# Nanobody mutations at the surface of a PepSY domain-containing protein

The surface covered by this nanobody combines helices and strands, with aromatic and aliphatic side chains alongside several acidic ones. It belongs to a PepSY domain-containing protein from Eubacteriales.

Target sequence: MEEFFKAIEDKIRAAGYQGPLDGEALYDEICDEIEDKENGSYLFLSKKDNGDIFEYKVDVMDEEFNLSYVHITAGDGVFHADFDQ

Starting nanobody: QVQLVETGGGLVQPGGSLRLSCTASGFTISFADMNWVRQAPGKGLEWLSGIYSILNFKYYADSVKGRFTISRDNAKNTLYLQMNSLQPDDTAVYFCAKSRPGRPYGGDLGALDIWGQGTQVTVSS

Computed backbone of the complex, before any changes:
């Protein structure tokens, strides 16, 4: 499981973001947000303690989800990690 | 109606290769975390491999790492297991299974909620 969460972090690092990352916390946050959601596409915003804003684009189908992207607005720039397969 | 159907089992000689297929209906495979599990004669279930919806992240039990490859074709709603370098102790009924929604449980058999009926693989000289 550690390798999976690290792969998520590595994807975001490859997009250039250098701030704090916790792949497990990110995954858990998305799971919490989609709980009880109907099928559809959603944009979730998460403002981190340092002021960085994470935007998650998530497609939900039958309580499952797929992550399309993570977009980060930070003081030092804007970063976009594409998770589409 | 949700269903998983495995095909592609059969008799193969030691050292041989075989590709198993698992066709899903009633749900979209690309959104799910999918798994392969086997049961050897007289033995318990052994988790073999999984593929997560996020990143198509693939993971394997140590017993099959380097010999087996999990993949899927989302257009056909089908999961595959390519098995190489097969040996007699790979003889088993092979099942595909869907993980229940939520947090990934990597190799936890208790997290699997939908199972196929299985396909027999026999490795014998």
């Amino acid at each position: 499981m550690e390798e999976f969460f690290k792969a998520i972090e590595d994807k975001i690092r490859a997009a250039g973001y250098q701030g704090p990352l916790d792949g497990e916390a990110l995954y858990d946050e998305i799971c919490d947000e989609i709980e009880d959601k109907e099928n559809g596409s959603y944009l979730f915003l998460s403002k981190k303690d340092n002021g960085d804003i994470f935007e998650y684009k998530v497609d939900v189908m039958d309580e499952e989800f797929n992550l399309s992207y993570v977009h980060i607005t930070a003081g030092d720039g804007v970063f976009h990690a594409d998770f589409d397969q | 109606q949700v269903q998983l159907v495995e095909t592609g089992g059969g008799l193969v000689q030691p050292g041989g290769s075989l590709r198993l297929s698992c066709t899903a209906s009633g749900f979209t495979i690309s959104f799910a975390d999918m798994n392969w599990v086997r049961q050897a004669p007289g033995k318990g279930l052994e988790w073999l491999s999984g593929i997560y919806s996020i990143l198509n992240f693939k993971y394997y039990a140590d017993s099959v790492k380097g010999r087996f490859t999990i993949s899927r074709d989302n257009a056909k709603n089908t999961l595959y297991l390519q098995m190489n370098s097969l040996q007699p102790d790979d003889t088993a009924v092979y099942f595909c299974a869907k993980s229940r929604p939520g947090r990934p449980y990597g190799g936890d058999l208790g997290a699997l909620d939908i199972w196929g009926q299985g396909t027999q693989v026999t490795v014998s000289s």

All structures and effects on binding described here are computed, and none has been tested by experiment. Residues are numbered sequentially along each chain, without an antibody numbering scheme. Each design mutates the best nanobody so far, called the parent sequence, and is compared with it.

1. Phe31Lys + Ser53Phe is predicted to be very harmful. In the parent, Phe31 of CDR1 lies against target Asp59, Met61, Glu64, Phe65 and Asn66, while Ser53 of CDR2 hydrogen-bonds to the backbone of target Phe65. The mutant cannot be placed reliably. Losing the ring at 31 or crowding position 53 could each be responsible.

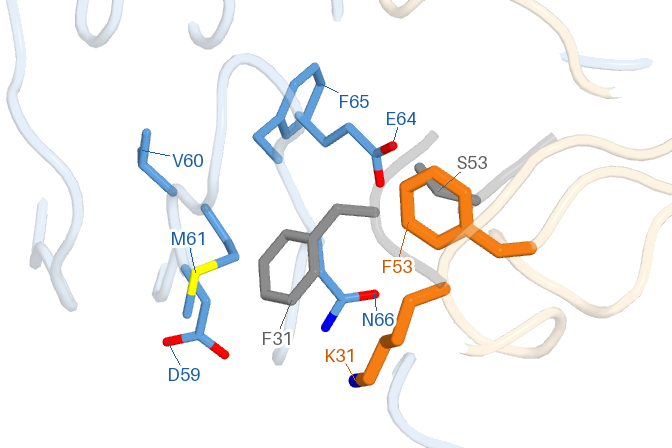
Phe31Lys + Ser53Phe beside target Asp59, Met61, Glu64, Phe65 and Asn66, with old side chains gray, new ones orange and target residues blue. These views use one predicted model apiece and draw its polar contacts as dashes; the text follows the consensus of the predictions, so the two can differ.

2. Asn56Asp is predicted to be harmless but brings no gain, so the parent stays. Asn56 rests against target Gln85, which aspartate only grazes. This CDR2 contact appears to contribute little.

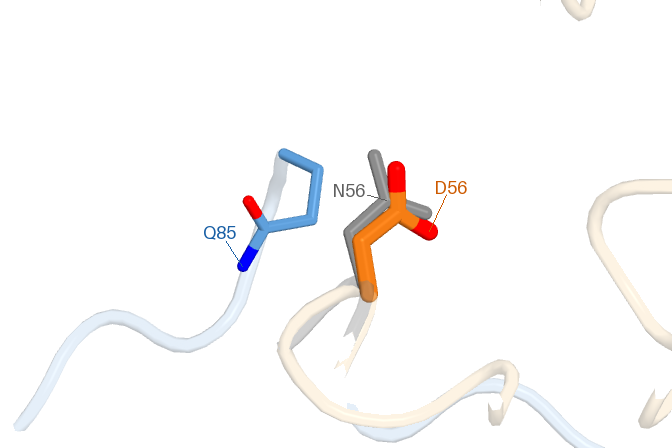
Asn56Asp beside target Gln85.

3. Ile54Leu is computed to be neutral and is not kept. Ile54 sits among target Phe4, Ile8, Tyr27, Phe65, Leu67 and Phe83. Leucine reaches all but Phe65, and the binder's Ser53 loses its hydrogen bond. This hydrophobic cluster seems to accept either branching pattern.

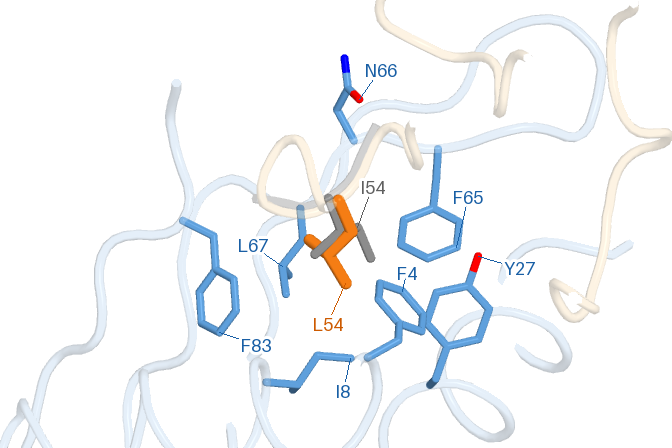
Ile54Leu among target Phe4, Ile8, Tyr27, Phe65, Leu67 and Phe83.

4. Asn56Gln + Tyr105Ala roughly matches the parent in silico and is set aside. Glutamine preserves the contact with target Gln85. In CDR3, Tyr105 only brushes target Met1 and alanine makes no lasting contact, so the ring probably offers little to lose.

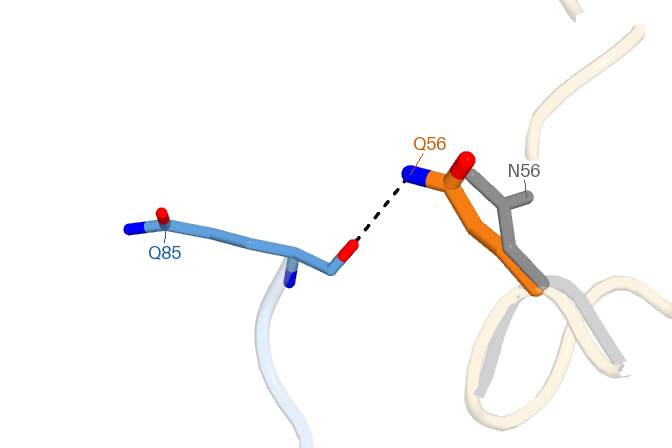
Asn56Gln beside target Gln85.

5. Leu55Gly + Phe57Tyr is predicted to impair binding. Leu55 covers target Ala7, Ile8, Lys11 and Phe83, whereas glycine merely skims the last. Tyr57 retains target Phe4 and Ala7 but cedes Glu3 to the binder's Tyr59, and the salt bridge from binder Arg103 to target Asp28 disappears. Lost hydrophobic packing is a plausible cause, though the two mutations are not separated.

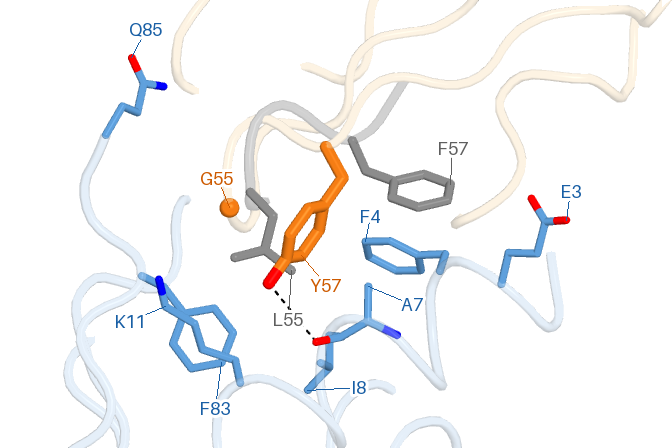
Leu55Gly + Phe57Tyr near target Glu3, Phe4, Ala7, Ile8, Lys11 and Phe83.

6. Phe57Met is computed to be strongly unfavorable. Methionine touches the same helical residues as phenylalanine, target Glu3, Phe4 and Ala7. However, binder Ile54 loses target Leu67, and binder Leu55 loses target Ile8. The rigid ring may brace CDR2 against the helix in a way a flexible chain cannot.

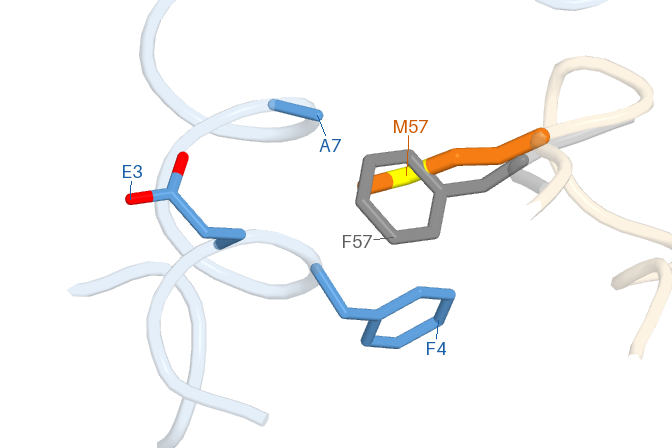
Phe57Met against target Glu3, Phe4 and Ala7.

7. Pro101Tyr + Gly102Met underperforms in silico. Pro101 lies against target Glu63 and Glu64, but tyrosine finds no stable partner. Met102 keeps glycine's backbone hydrogen bond to target Tyr27 and adds contacts with target Ile34 and Glu63. Elsewhere, binder Lys98 gains packing against target Glu64, while binder Pro104 loses target Met1. The additions do not compensate, perhaps because proline and glycine help shape CDR3.

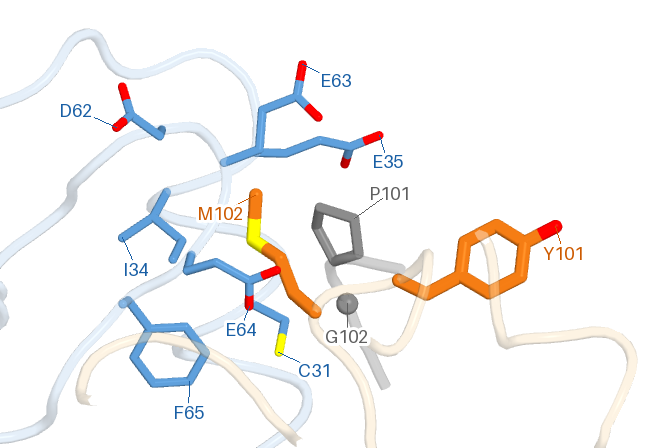
Pro101Tyr + Gly102Met near target Ile34, Glu63 and Glu64.

8. Ile54Leu + Pro101Tyr is predicted to impair binding severely. The parent residues contact the target's hydrophobic cluster and its Glu63 and Glu64, respectively, but the mutant yields no dependable pose. Since Ile54Leu alone is tolerated, suspicion falls on Pro101Tyr or on the combination.

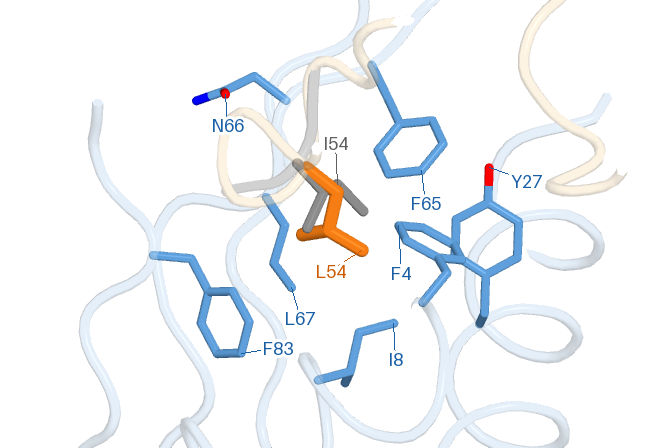
Ile54Leu with target Phe4, Ile8, Tyr27, Phe65, Leu67 and Phe83.

9. Thr28Val + Gly106Val leaves predicted binding about the same. The valines turn glancing contacts into packing, at 28 with target Met61 and at 106 with target Met1. Extra nonpolar contact at these sites apparently adds little, and the starting nanobody remains the parent sequence.

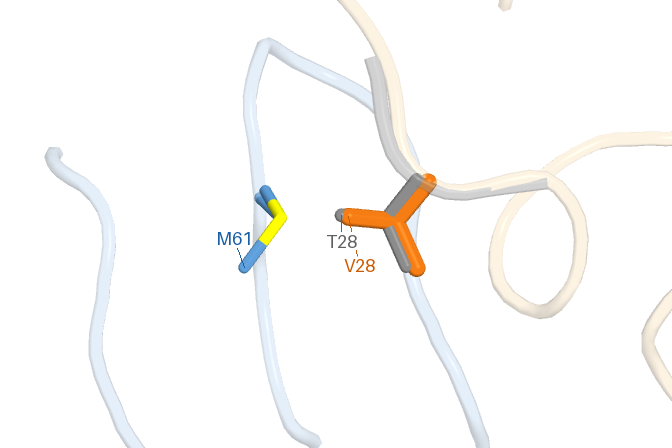
Thr28Val beside target Met61.

10. Ser53Ala is predicted to be helpful and is carried forward. Serine's hydrogen bond to the backbone of target Phe65 goes, and alanine only lightly touches target Phe65 and Asn66. The contacts do not explain the gain. Possibly, stripping water from the hydroxyl costs more than its bond repays.

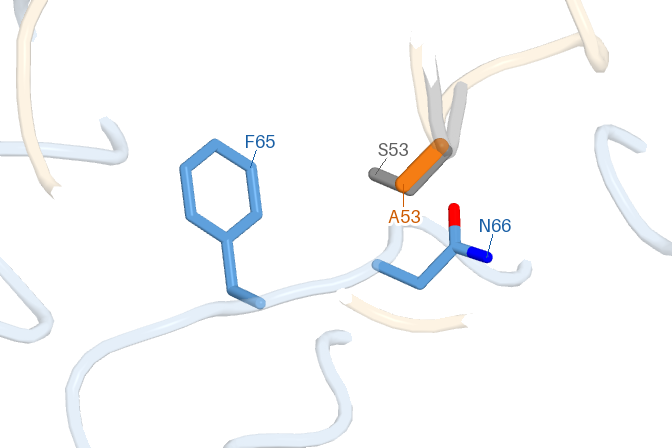
Ser53Ala beside target Phe65 and Asn66.

11. Tyr52Ile + Arg103Lys outperforms the parent in silico, and both mutations are kept. Ile52 retains target Phe4 but releases target Met1, which binder Phe57 and Tyr59 now contact. Lys103 maintains arginine's salt bridges to target Glu24 and Asp28 and adds packing against target Phe5 and Tyr27, while binder Ile54 loses target Ile8. The fit to the helices may be better overall, but neither mutation can be credited alone.

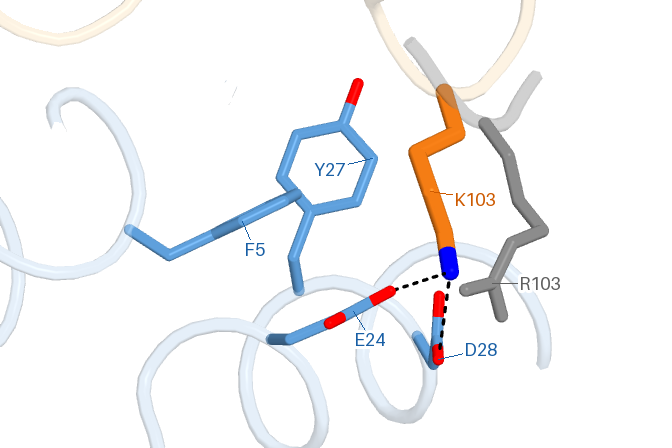
Arg103Lys among target Phe5, Glu24, Tyr27 and Asp28.

12. Tyr105Asp is computed to make little difference and is not adopted. Both residues scarcely reach target Met1. As in design 4, position 105 seems peripheral, which would explain why it tolerates a negative charge despite the acidic target.

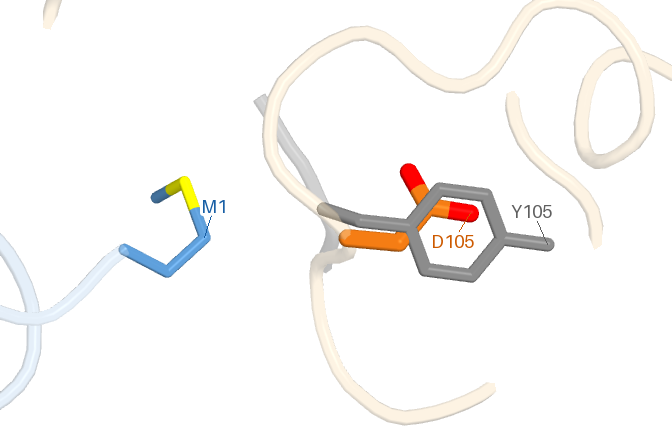
Tyr105Asp near target Met1.

13. Lys103Arg + Pro104Gln is computed to be favorable and gives the new parent sequence. The restored arginine keeps both salt bridges and lies against target Tyr27 and Cys31. Proline's packing against target Phe4 and Tyr27 gives way to a backbone hydrogen bond between Gln104 and that tyrosine, while binder Gly102 loses its own. Binder Ile54 gains a backbone hydrogen bond to target Asn66, binder Thr28 meets target Met61, and target Met1 passes from binder Phe57 and Tyr59 to Ile52. Such scattered changes suggest that the whole interface resettles.

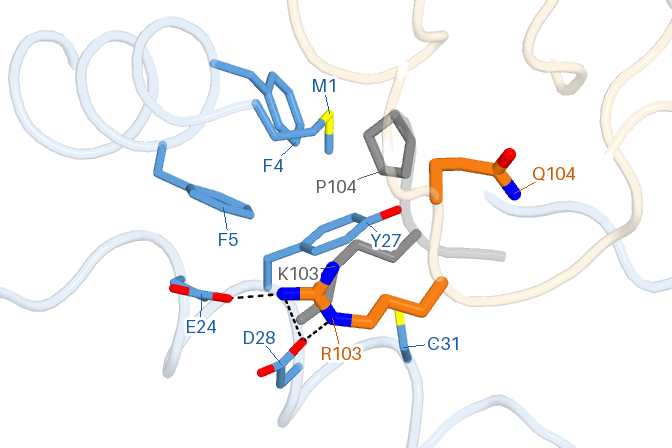
Lys103Arg + Pro104Gln near target Phe4, Glu24, Tyr27, Asp28 and Cys31.

14. Ala53Leu + Asn56Asp is predicted to be harmful. In this parent, Ala53 makes a backbone hydrogen bond to target Asn66, whereas leucine simply leans on that residue. Asp56 still contacts target Gln85, but binder Thr28 loses target Met61. Because Asn56Asp is neutral in an earlier parent, bulk at 53 is the likelier cause.

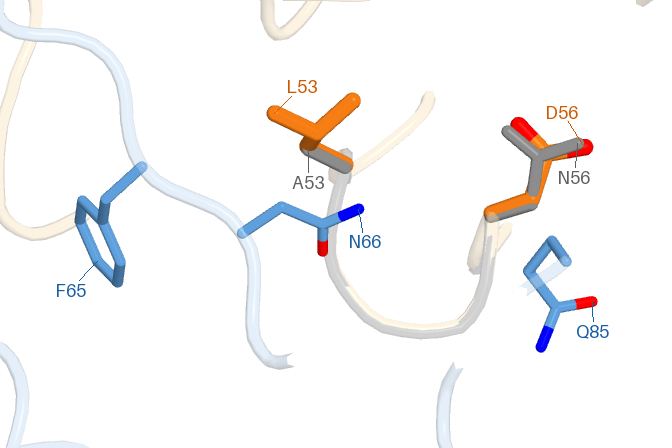
Ala53Leu + Asn56Asp beside target Phe65, Asn66 and Gln85.

15. Phe31Val + Asn56Leu underperforms by a wide margin in silico. Of the broad patch under Phe31, valine reaches only target Glu64, and binder Arg103 also loses target Tyr27. Leu56 keeps the contact with target Gln85. Given the tolerance of position 56 in designs 2 and 4, the missing ring probably matters most.

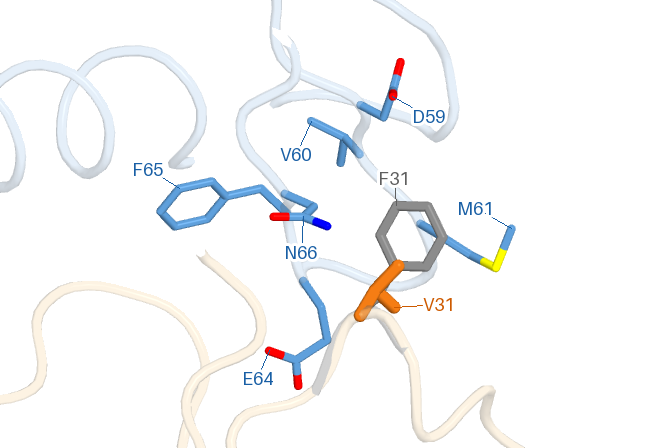
Phe31Val against target Asp59, Met61, Glu64, Phe65 and Asn66.

16. Phe57Asn is computed to be highly unfavorable. Phenylalanine covers target Glu3, Phe4 and Ala7, and no reliable complex emerges with asparagine. A short polar amide presumably cannot replace the ring's broad nonpolar face.

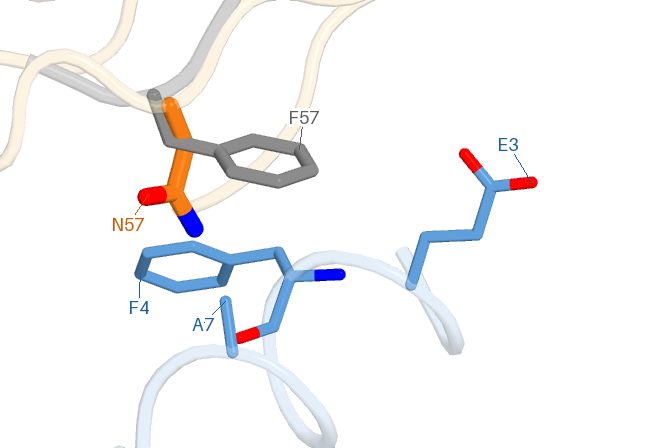
Phe57Asn, laid onto the parent's pose, beside target Glu3, Phe4 and Ala7.

Design 13 is the best overall. It carries Tyr52Ile + Ser53Ala + Pro104Gln, with position 103 back at arginine. It far outperforms the starting nanobody in silico, and its interface is modeled with confidence.

Final nanobody: QVQLVETGGGLVQPGGSLRLSCTASGFTISFADMNWVRQAPGKGLEWLSGIIAILNFKYYADSVKGRFTISRDNAKNTLYLQMNSLQPDDTAVYFCAKSRPGRQYGGDLGALDIWGQGTQVTVSS

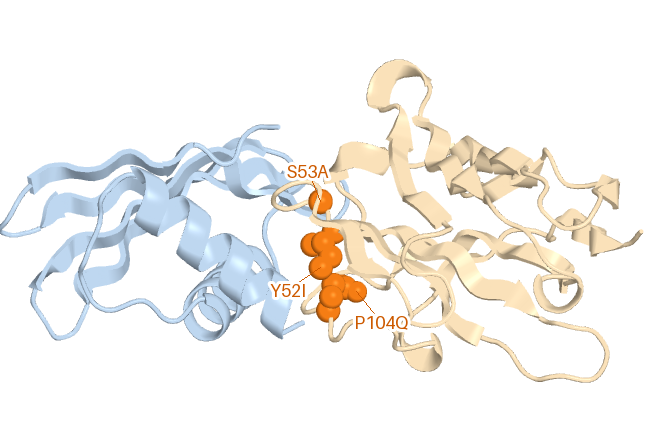
The final complex, with the target pale blue, the binder pale orange and side chains that differ from the start as orange spheres.

For this target, the predictions favor two aromatic anchors on the binder: Phe31 over the strands around target Met61 and Phe65, and Phe57 on the helix bearing target Phe4. They also favor aliphatic CDR2 residues, with Ile52, isoleucine or leucine at 54, and Leu55 against hydrophobic surface, and a small alanine at 53. The preferred CDR3 keeps Pro101 and Gly102, pairs Arg103 with Gln104, and presents positive charges to target Glu24 and Asp28 from position 103 and to target Glu64 from position 98.

Binder positions 28, 56, 105 and 106 appear permissive but offer no predicted gain. The models argue most directly against removing the ring at 57. On the less certain evidence of paired mutations, they also disfavor losing the ring at 31, adding bulk at 53, and placing glycine at 55 or tyrosine at 101.